Side-chain choices in a nanobody against an anti-sigma factor antagonist

The target is an anti-sigma factor antagonist from Micromonosporaceae, possibly one domain of a larger protein. Its site combines an extended N-terminal segment, a beta strand and the face of a neighbouring helix.

Target sequence: MAAAHDDMQPITQEPARQLVEVSVTDPLDTSATPRVRALLDDAAALRPADLVVDMTACTYVDATGIGMLLDVHRKVWRDGGRLTLRNLSPKVARTLQLARVDRVLHVTGTAVGPANASS

Starting nanobody (VHH) sequence: EVQLVESGGGLVQPGGSLRLSCAASGFTISAYVMSWVRQAPGKGLEWIGRIIFEWLKGYNPSLQSLVTISRDNSKNTLYLQMNSLRAEDTATYYCARSVTSRTIDFDYWGQGTTVTVSS

Here is the predicted structure of the unmutated complex.
């Protein structure tokens, strides 16, 4: 089939900044954090306006994982973007609240009730 | 030889949903960054988004709530799911193979499939 004609290329424009979505399927613990960090660093290098981490499949976060998320938050913020965590389980949301990072890390889409209960 | 063939366009009512397909031949889509772009009548090209890996996607922020990009590597096929369609989404939709993950510079794209959103 035909490729698009060359005359379309002079109009090609890159959006100013994109939304970048990363799906995390691992628990964020000492064993998985290095792999997830590498993925998030690659996503951050795209300089997104919003780096969205979908945590639907992530059931656990420990101190190593929290530290990694804070590092990525600072990296993205330094480039003028925002790190957003989406679809946290109630357990993971509670863990972030107990570590007092819920005011630093932007969180959306928490699944439980009309308002997520805080401590 | 590289070919990209879009399909699935047609007439859809406002608020409706539609899934577009892009069948690739002559290369393996999982080895490349694949993009969707569209062109409304009388307008320039508008980049919709790209899939780099199943877990890493970038979107035009103005369209991200309407669209989801995915692919089926066993069928060598790229998909664009569109929801809550509006009249302004009327356009010809193209899939394209990106040269790099950081630009919307394309080396191959198809002839497109037309979506008309009209009551």
């Amino acid at each position: 089939m035909a490729a698009a004609h060359d005359d379309m290329q002079p109009i090609t424009q890159e959006p100013a900044r994109q939304l970048v979505e990363v799906s995390v399927t691992d628990p964020l613990d000492t064993s998985a954090t290095p792999r997830v960090r590498a993925l998030l660093d690659d996503a951050a290098a795209l300089r997104p306006a919003d780096l969205v981490v979908d945590m639907t499949a992530c059931t656990y976060v420990d101190a190593t994982g929290i530290g990694m998320l804070l590092d990525v938050h600072r990296k993205v913020w330094r480039d003028g973007g925002r790190l957003t965590l989406r679809n946290l389980s109630p357990k993971v949301a509670r863990t972030l609240q107990l570590a007092r990072v819920d005011r630093v890390l932007h969180v959306t889409g928490t699944a439980v009730g009309p308002a997520n209960a805080s401590s | 030889e590289v070919q990209l063939v879009e399909s699935g366009g047609g007439l859809v009512q406002p608020g409706g949903s539609l899934r577009l397909s892009c069948a690739a031949s002559g290369f393996t889509i999982s080895a490349y960054v694949m993009s969707w772009v569209r062109q409304a009548p009388g307008k320039g090209l508008e980049w919709i988004g790209r899939i780099i890996f199943e877990w890493l996607k970038g979107y035009n922020p103005s369209l991200q709530s309407l669209v989801t990009i995915s692919r089926d590597n066993s069928k060598n096929t790229l998909y664009l799911q569109m929801n809550s369609l509006r009249a302004e989404d009327t356009a010809t939709y193209y899939c394209a193979r990106s040269v790099t993950s950081r630009t919307i510079d394309f080396d191959y794209w198809g002839q497109g499939t037309t979506v008309t959103v009209s009551s």

Numbering runs sequentially along each chain, without an antibody scheme. Every structure and every shift in binding here comes from computation, not experiment.

In the starting model, the binder's CDR2 loop lies along the target strand, with W55, K57 and Y59 making backbone hydrogen bonds to target S23, E21 and L19, respectively. CDR2 and CDR3 also reach the helix, while framework residues meet the N-terminal segment. Edits are always in the binder, and each variant is compared with its parent, the best design so far.

The first variant combines S101->W and R102->L in CDR3. S101 only grazes target L46, and R102 hydrogen-bonds to the backbone of target A45. Computed binding goes up, and both edits enter the parent. W101 rests on target D42 and L46, while L102 brushes L46. Covering this helix surface may help, though neither edit can be credited alone.

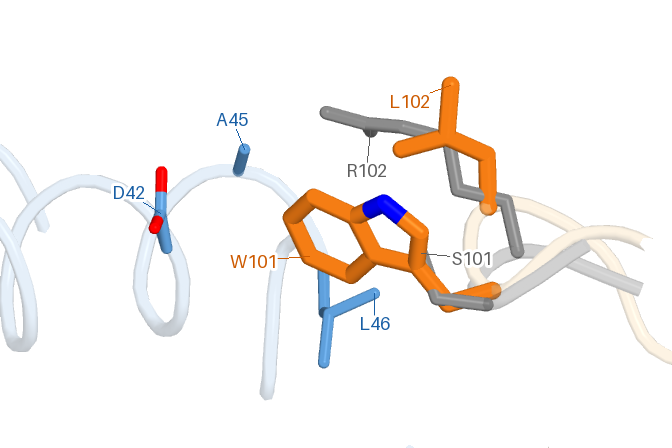
S101->W and R102->L near target D42, A45 and L46, with old side chains gray, new ones orange and target residues blue. Only one of the repeated predictions is pictured each time, with dashes for its possible hydrogen bonds; only those that persist from model to model count as bonds in the text.

W101->R replaces the ring lying against target D42 and L46. Computed binding holds about level, and the parent keeps tryptophan. Arginine makes only glancing contact with those residues, so close aromatic packing here seems dispensable.

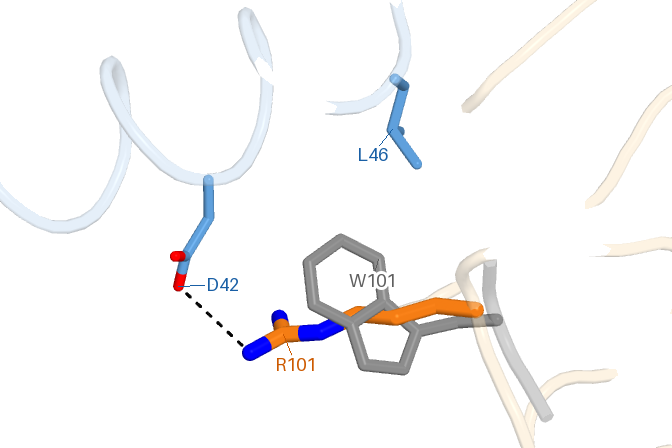
W101->R beside target D42 and L46.

Next, R50->E comes with L56->H. R50 lightly touches target Q18 and L46, and L56 sits against target A43. Computed binding goes down sharply, and the pair is dropped. The variant cannot be placed reliably on the target. The charge reversal, the loss of a hydrophobic side chain, or both could be responsible.

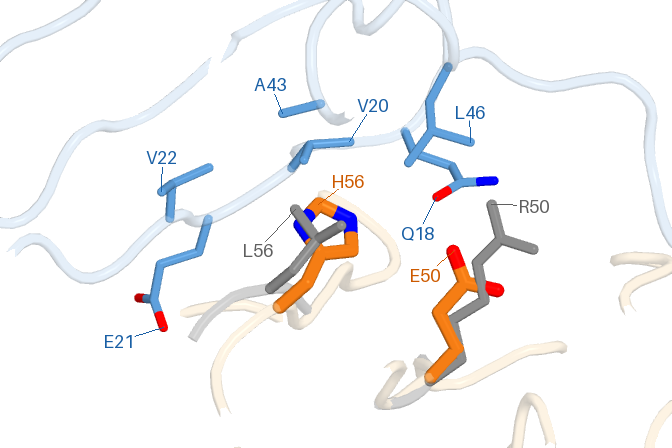
R50->E and L56->H laid onto the parent's pose, near target Q18, V22, A43 and L46.

Y59->W enlarges a residue whose backbone pairs with target L19. Computed binding goes down, so tyrosine stays. Tryptophan keeps the hydrogen bond and adds packing against L19, which leaves the loss unexplained by the contacts.

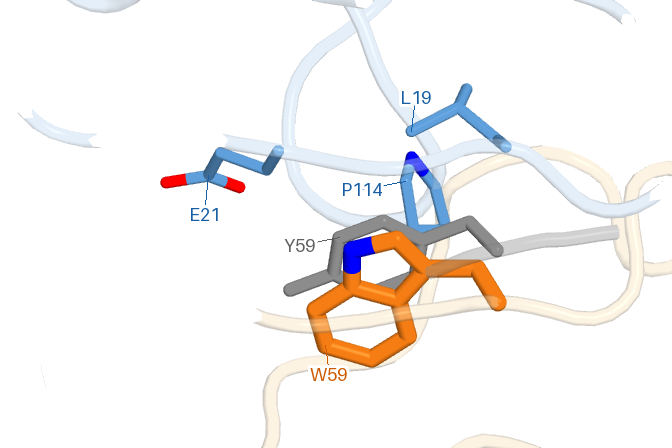
Y59->W with target L19, E21 and P114.

Along the same strand, K57->H changes the backbone partner of target E21. The edit sends computed binding down and is set aside. The backbone bond survives. Lysine's positive charge may suit the acidic E21 better than a mostly neutral histidine does, although no salt bridge is seen.

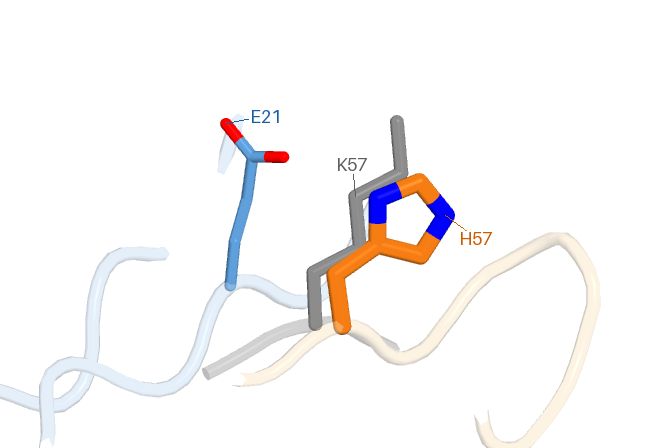
K57->H opposite target E21.

G58->L adds a side chain where glycine skims target Q18, L19 and V20. Computed binding goes down, and glycine remains. Leucine contacts target V20 and L46, and target E14 gains packing from binder W47 and a salt bridge with binder R50. However, binder F106 leaves target I11, suggesting that the added bulk shifts the wider interface.

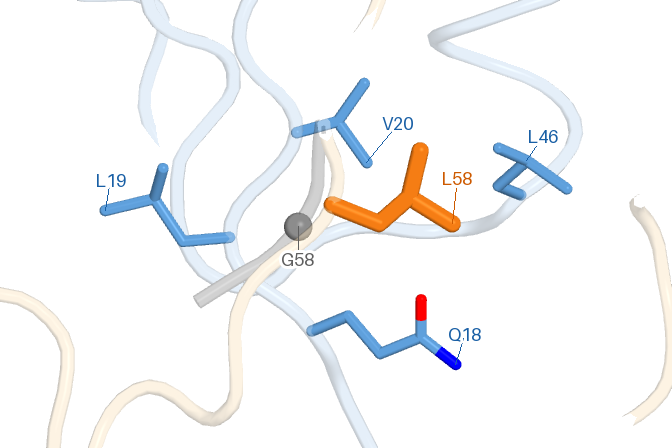
G58->L among target Q18, L19, V20 and L46.

R50->S shortens the arginine that lies at the edge of contact with target Q18 and L46. Down goes computed binding, by a wide margin, and R50 is retained. No dependable pose emerges. Arginine's sparse contacts do not explain this; it may contribute charge or support the binder's own loops.

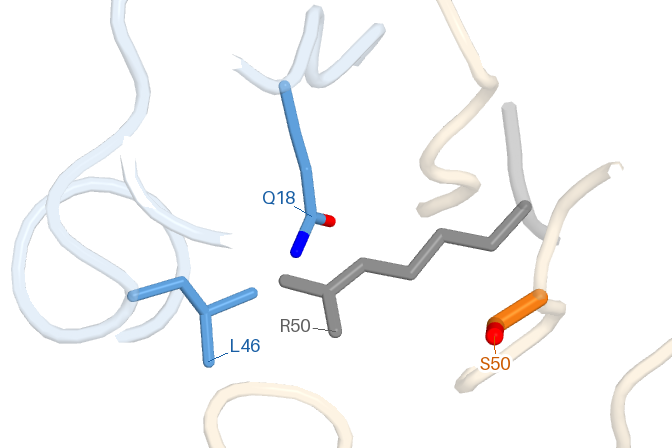
R50->S near target Q18 and L46.

Y59->H puts a smaller, more polar ring on the residue paired with target L19. Computed binding goes down steeply, leaving the parent as it is. The variant's placement is uncertain. Since histidine offers the same backbone groups, the tyrosine side chain probably matters in its own right.

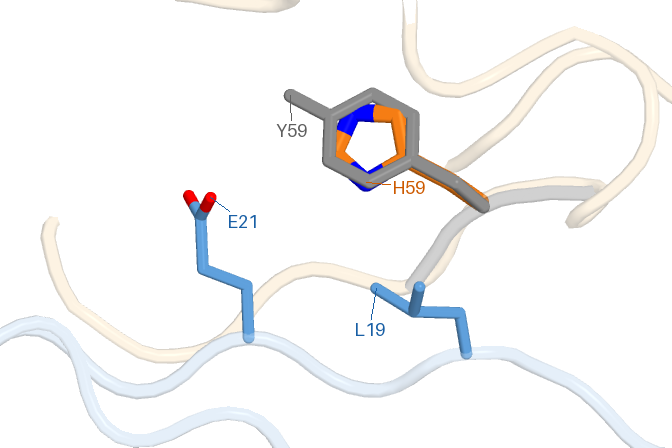
Y59->H laid onto the parent's pose, beside target L19 and E21.

With Y59->T, that same partner of target L19 becomes short and branched. Computed binding goes far down, and the edit is discarded. Again the model settles on no trustworthy arrangement. A hydroxyl on a short side chain apparently cannot stand in for tyrosine.

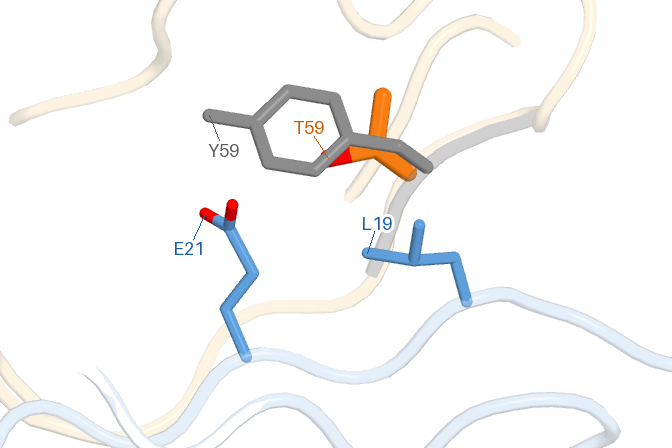
Y59->T beside target L19 and E21.

Another variant joins L56->V to Y108->I. L56 contacts target A43, while Y108 just reaches target A4. Together they take computed binding down a long way, and neither is kept. V56 lies against target V22, and I108 has no lasting contact. Binder Y59 gains packing with target L19, but binder W55 loses target L39. This pair alone cannot show which edit is to blame.

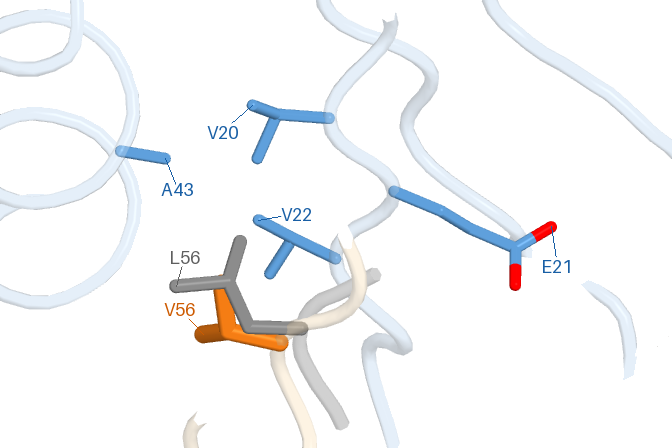
L56->V with target V20, E21, V22 and A43.

L56->V by itself trims the side chain facing target A43 and leaves Y108 in place. Computed binding again goes down heavily, so leucine stays. Valine touches target V22 and L39 instead of A43, and binder W55 again loses L39. This edit is sufficient for a large loss, probably because leucine's reach fits the hydrophobic patch between strand and helix.

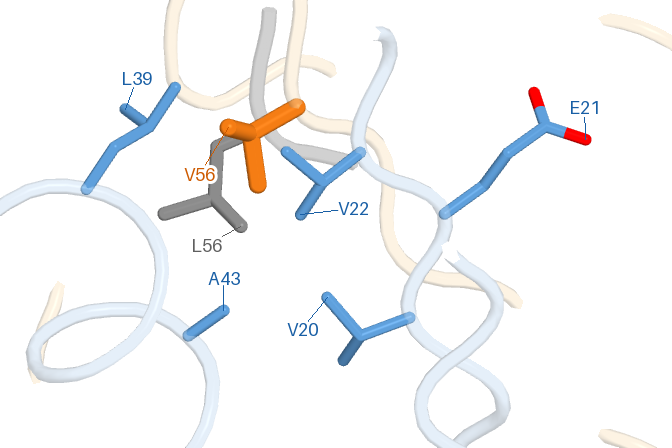
L56->V among target V22, L39 and A43.

L102->Y places a ring where leucine brushes target L46. The variant's computed binding goes down, and the parent keeps L102. Tyrosine packs more fully against L46, so the contacts offer no clear cause.

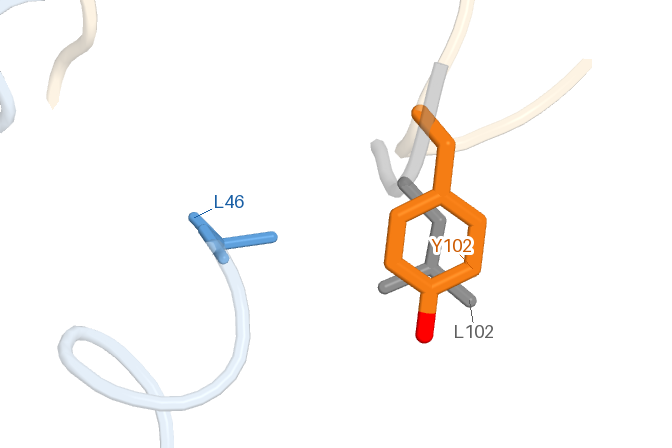
L102->Y next to target L46.

W55->Q alters a residue that pairs with the backbone of target S23 and leans on S23 and L39. Computed binding goes up, making this variant the parent. Glutamine preserves those contacts, adds a hydrogen bond to the S23 backbone, and both touches and hydrogen-bonds to target T25. Binder F53 also gains contact with target L39. The amide likely helps by satisfying polar groups at the strand's end.

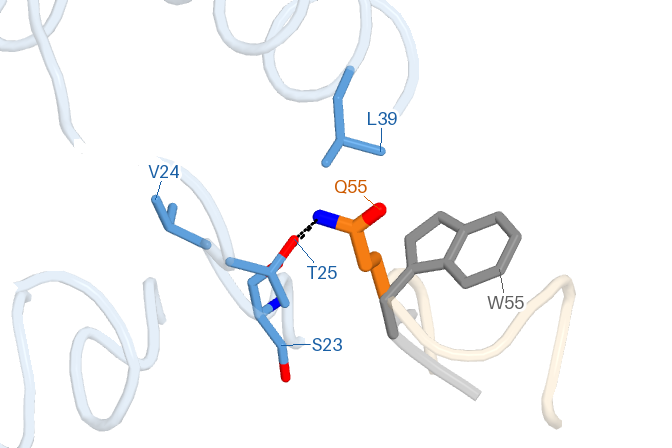
W55->Q with target S23, V24, T25 and L39.

F53->R exchanges the ring now resting on target L39 for a positive side chain. Computed binding goes up, and R53 is carried forward. It forms a salt bridge with target D42, a plausible source of the gain. Farther away, binder L45 adds packing with target Q9 and backbone hydrogen bonds with target T12, which may also contribute.

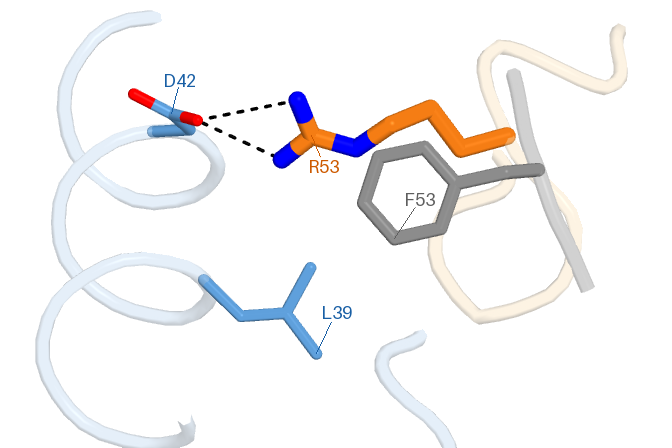
F53->R near target L39 and D42.

Y108->R replaces a tyrosine that, in this parent, lies across target A2, A3 and A4. Computed binding is essentially unchanged, and Y108 stays. Arginine finds no stable partner, suggesting that packing at the tip of the target's N-terminal segment adds little.

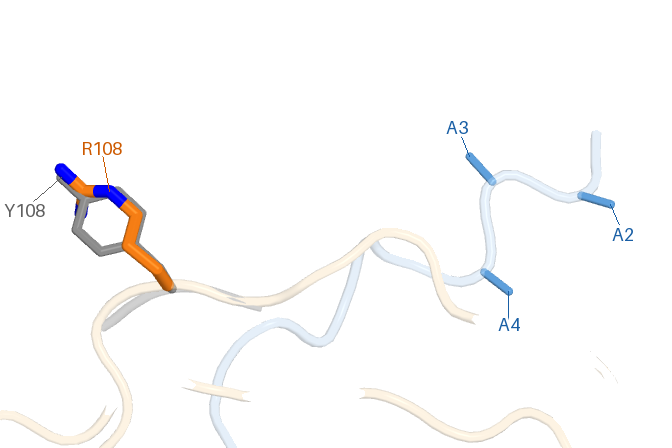
Y108->R alongside target A2, A3 and A4.

R50->S is now made in the current parent, where arginine still only grazes target Q18 and L46. Computed binding goes down, and the edit is left behind. Serine has no persistent target contact. Binder L102 gains packing with target L46, but binder L45 and E46 lose their contacts with target Q13, as does binder N60 with target P15. R50 may therefore help seat the framework indirectly.

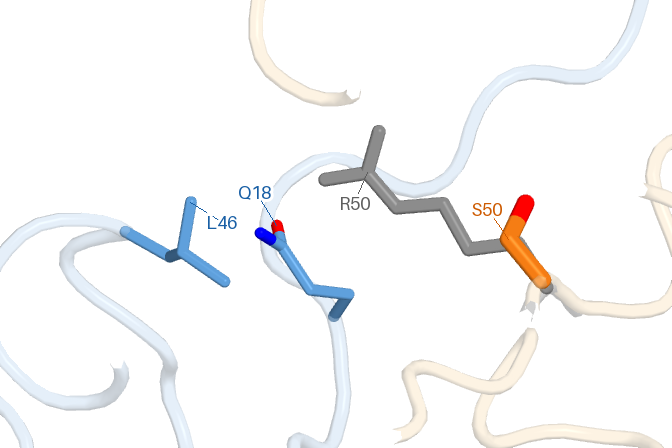
R50->S with target Q18 and L46.

R50->Y and Y108->N come together, changing the light contact with target Q18 and L46 and the packing across target A2 to A4. Computed binding goes down markedly, a large loss that leaves the parent in place. Y50 packs against and hydrogen-bonds to Q18, while N108 holds no steady contact. The same framework contacts with target Q13 and P15 disappear. That echo points toward the loss of arginine, though the edits are not separated.

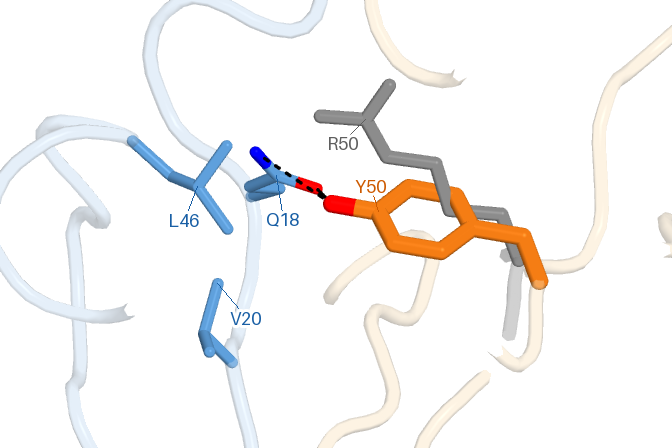
R50->Y near target Q18, V20 and L46.

L56->R introduces a charge where leucine meets target A43. Computed binding goes down drastically, and leucine is retained. No reliable pose is found. A long, charged side chain probably fits poorly among these nonpolar residues, where it would have to shed water.

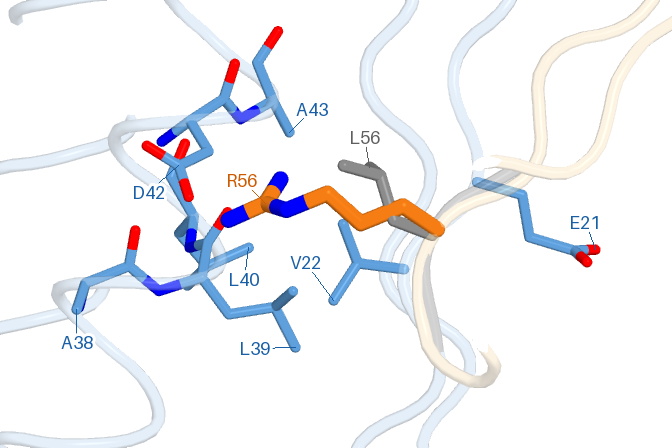
L56->R laid onto the parent's pose, near target V22, L39, D42 and A43.

Y59->N removes a ring that now rests on target E21, at the position paired with target L19. With asparagine, computed binding goes down, so the parent stands. The backbone bond remains, but the E21 packing is gone, and binder Y108 loses target A4. Since larger and smaller replacements all fare worse, tyrosine's particular shape and chemistry seem to suit this position.

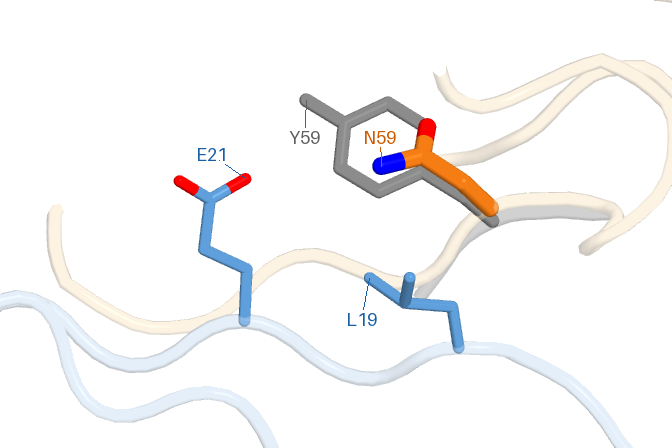
Y59->N beside target L19 and E21.

The best design overall carries F53->R, W55->Q, S101->W and R102->L. Its computed binding is far above that of the start, and its interface is modelled with confidence.

Final sequence: EVQLVESGGGLVQPGGSLRLSCAASGFTISAYVMSWVRQAPGKGLEWIGRIIREQLKGYNPSLQSLVTISRDNSKNTLYLQMNSLRAEDTATYYCARSVTWLTIDFDYWGQGTTVTVSS

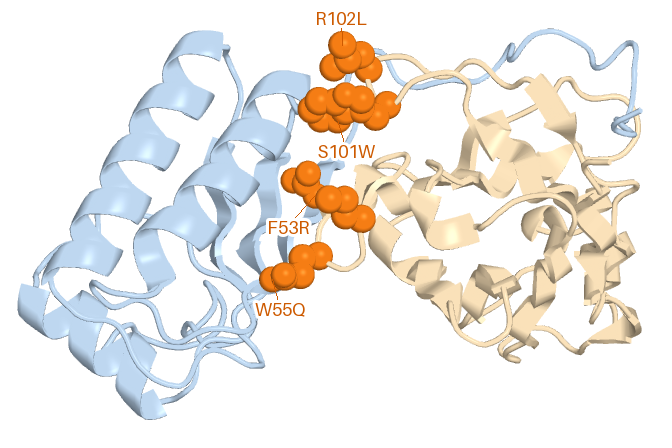
The final complex, with the target pale blue, the binder pale orange and side chains that differ from the start as orange spheres.

Against this target, the predictions favor a binder whose CDR2 backbone pairs with the target strand through positions 55, 57 and 59. Side chains matter along that pairing: glutamine at 55 for hydrogen bonds to target S23 and T25, lysine at 57 opposite target E21, and tyrosine at 59. Toward the helix, they favor leucine at 56 against target A43 and arginine at 53 beside target D42. Binder W101 and L102 are favored as a pair, though 101 accepts arginine, as does 108. Arginine is preferred at 50, perhaps to help keep the framework against the target's N-terminal segment.

The predictions disfavor shortening or charging binder L56, putting bulk at G58, placing tyrosine at 102, and the tested replacements of R50, K57 and Y59. Added contact alone is a poor guide here, since several variants pack more closely at the edited position while their computed binding goes down.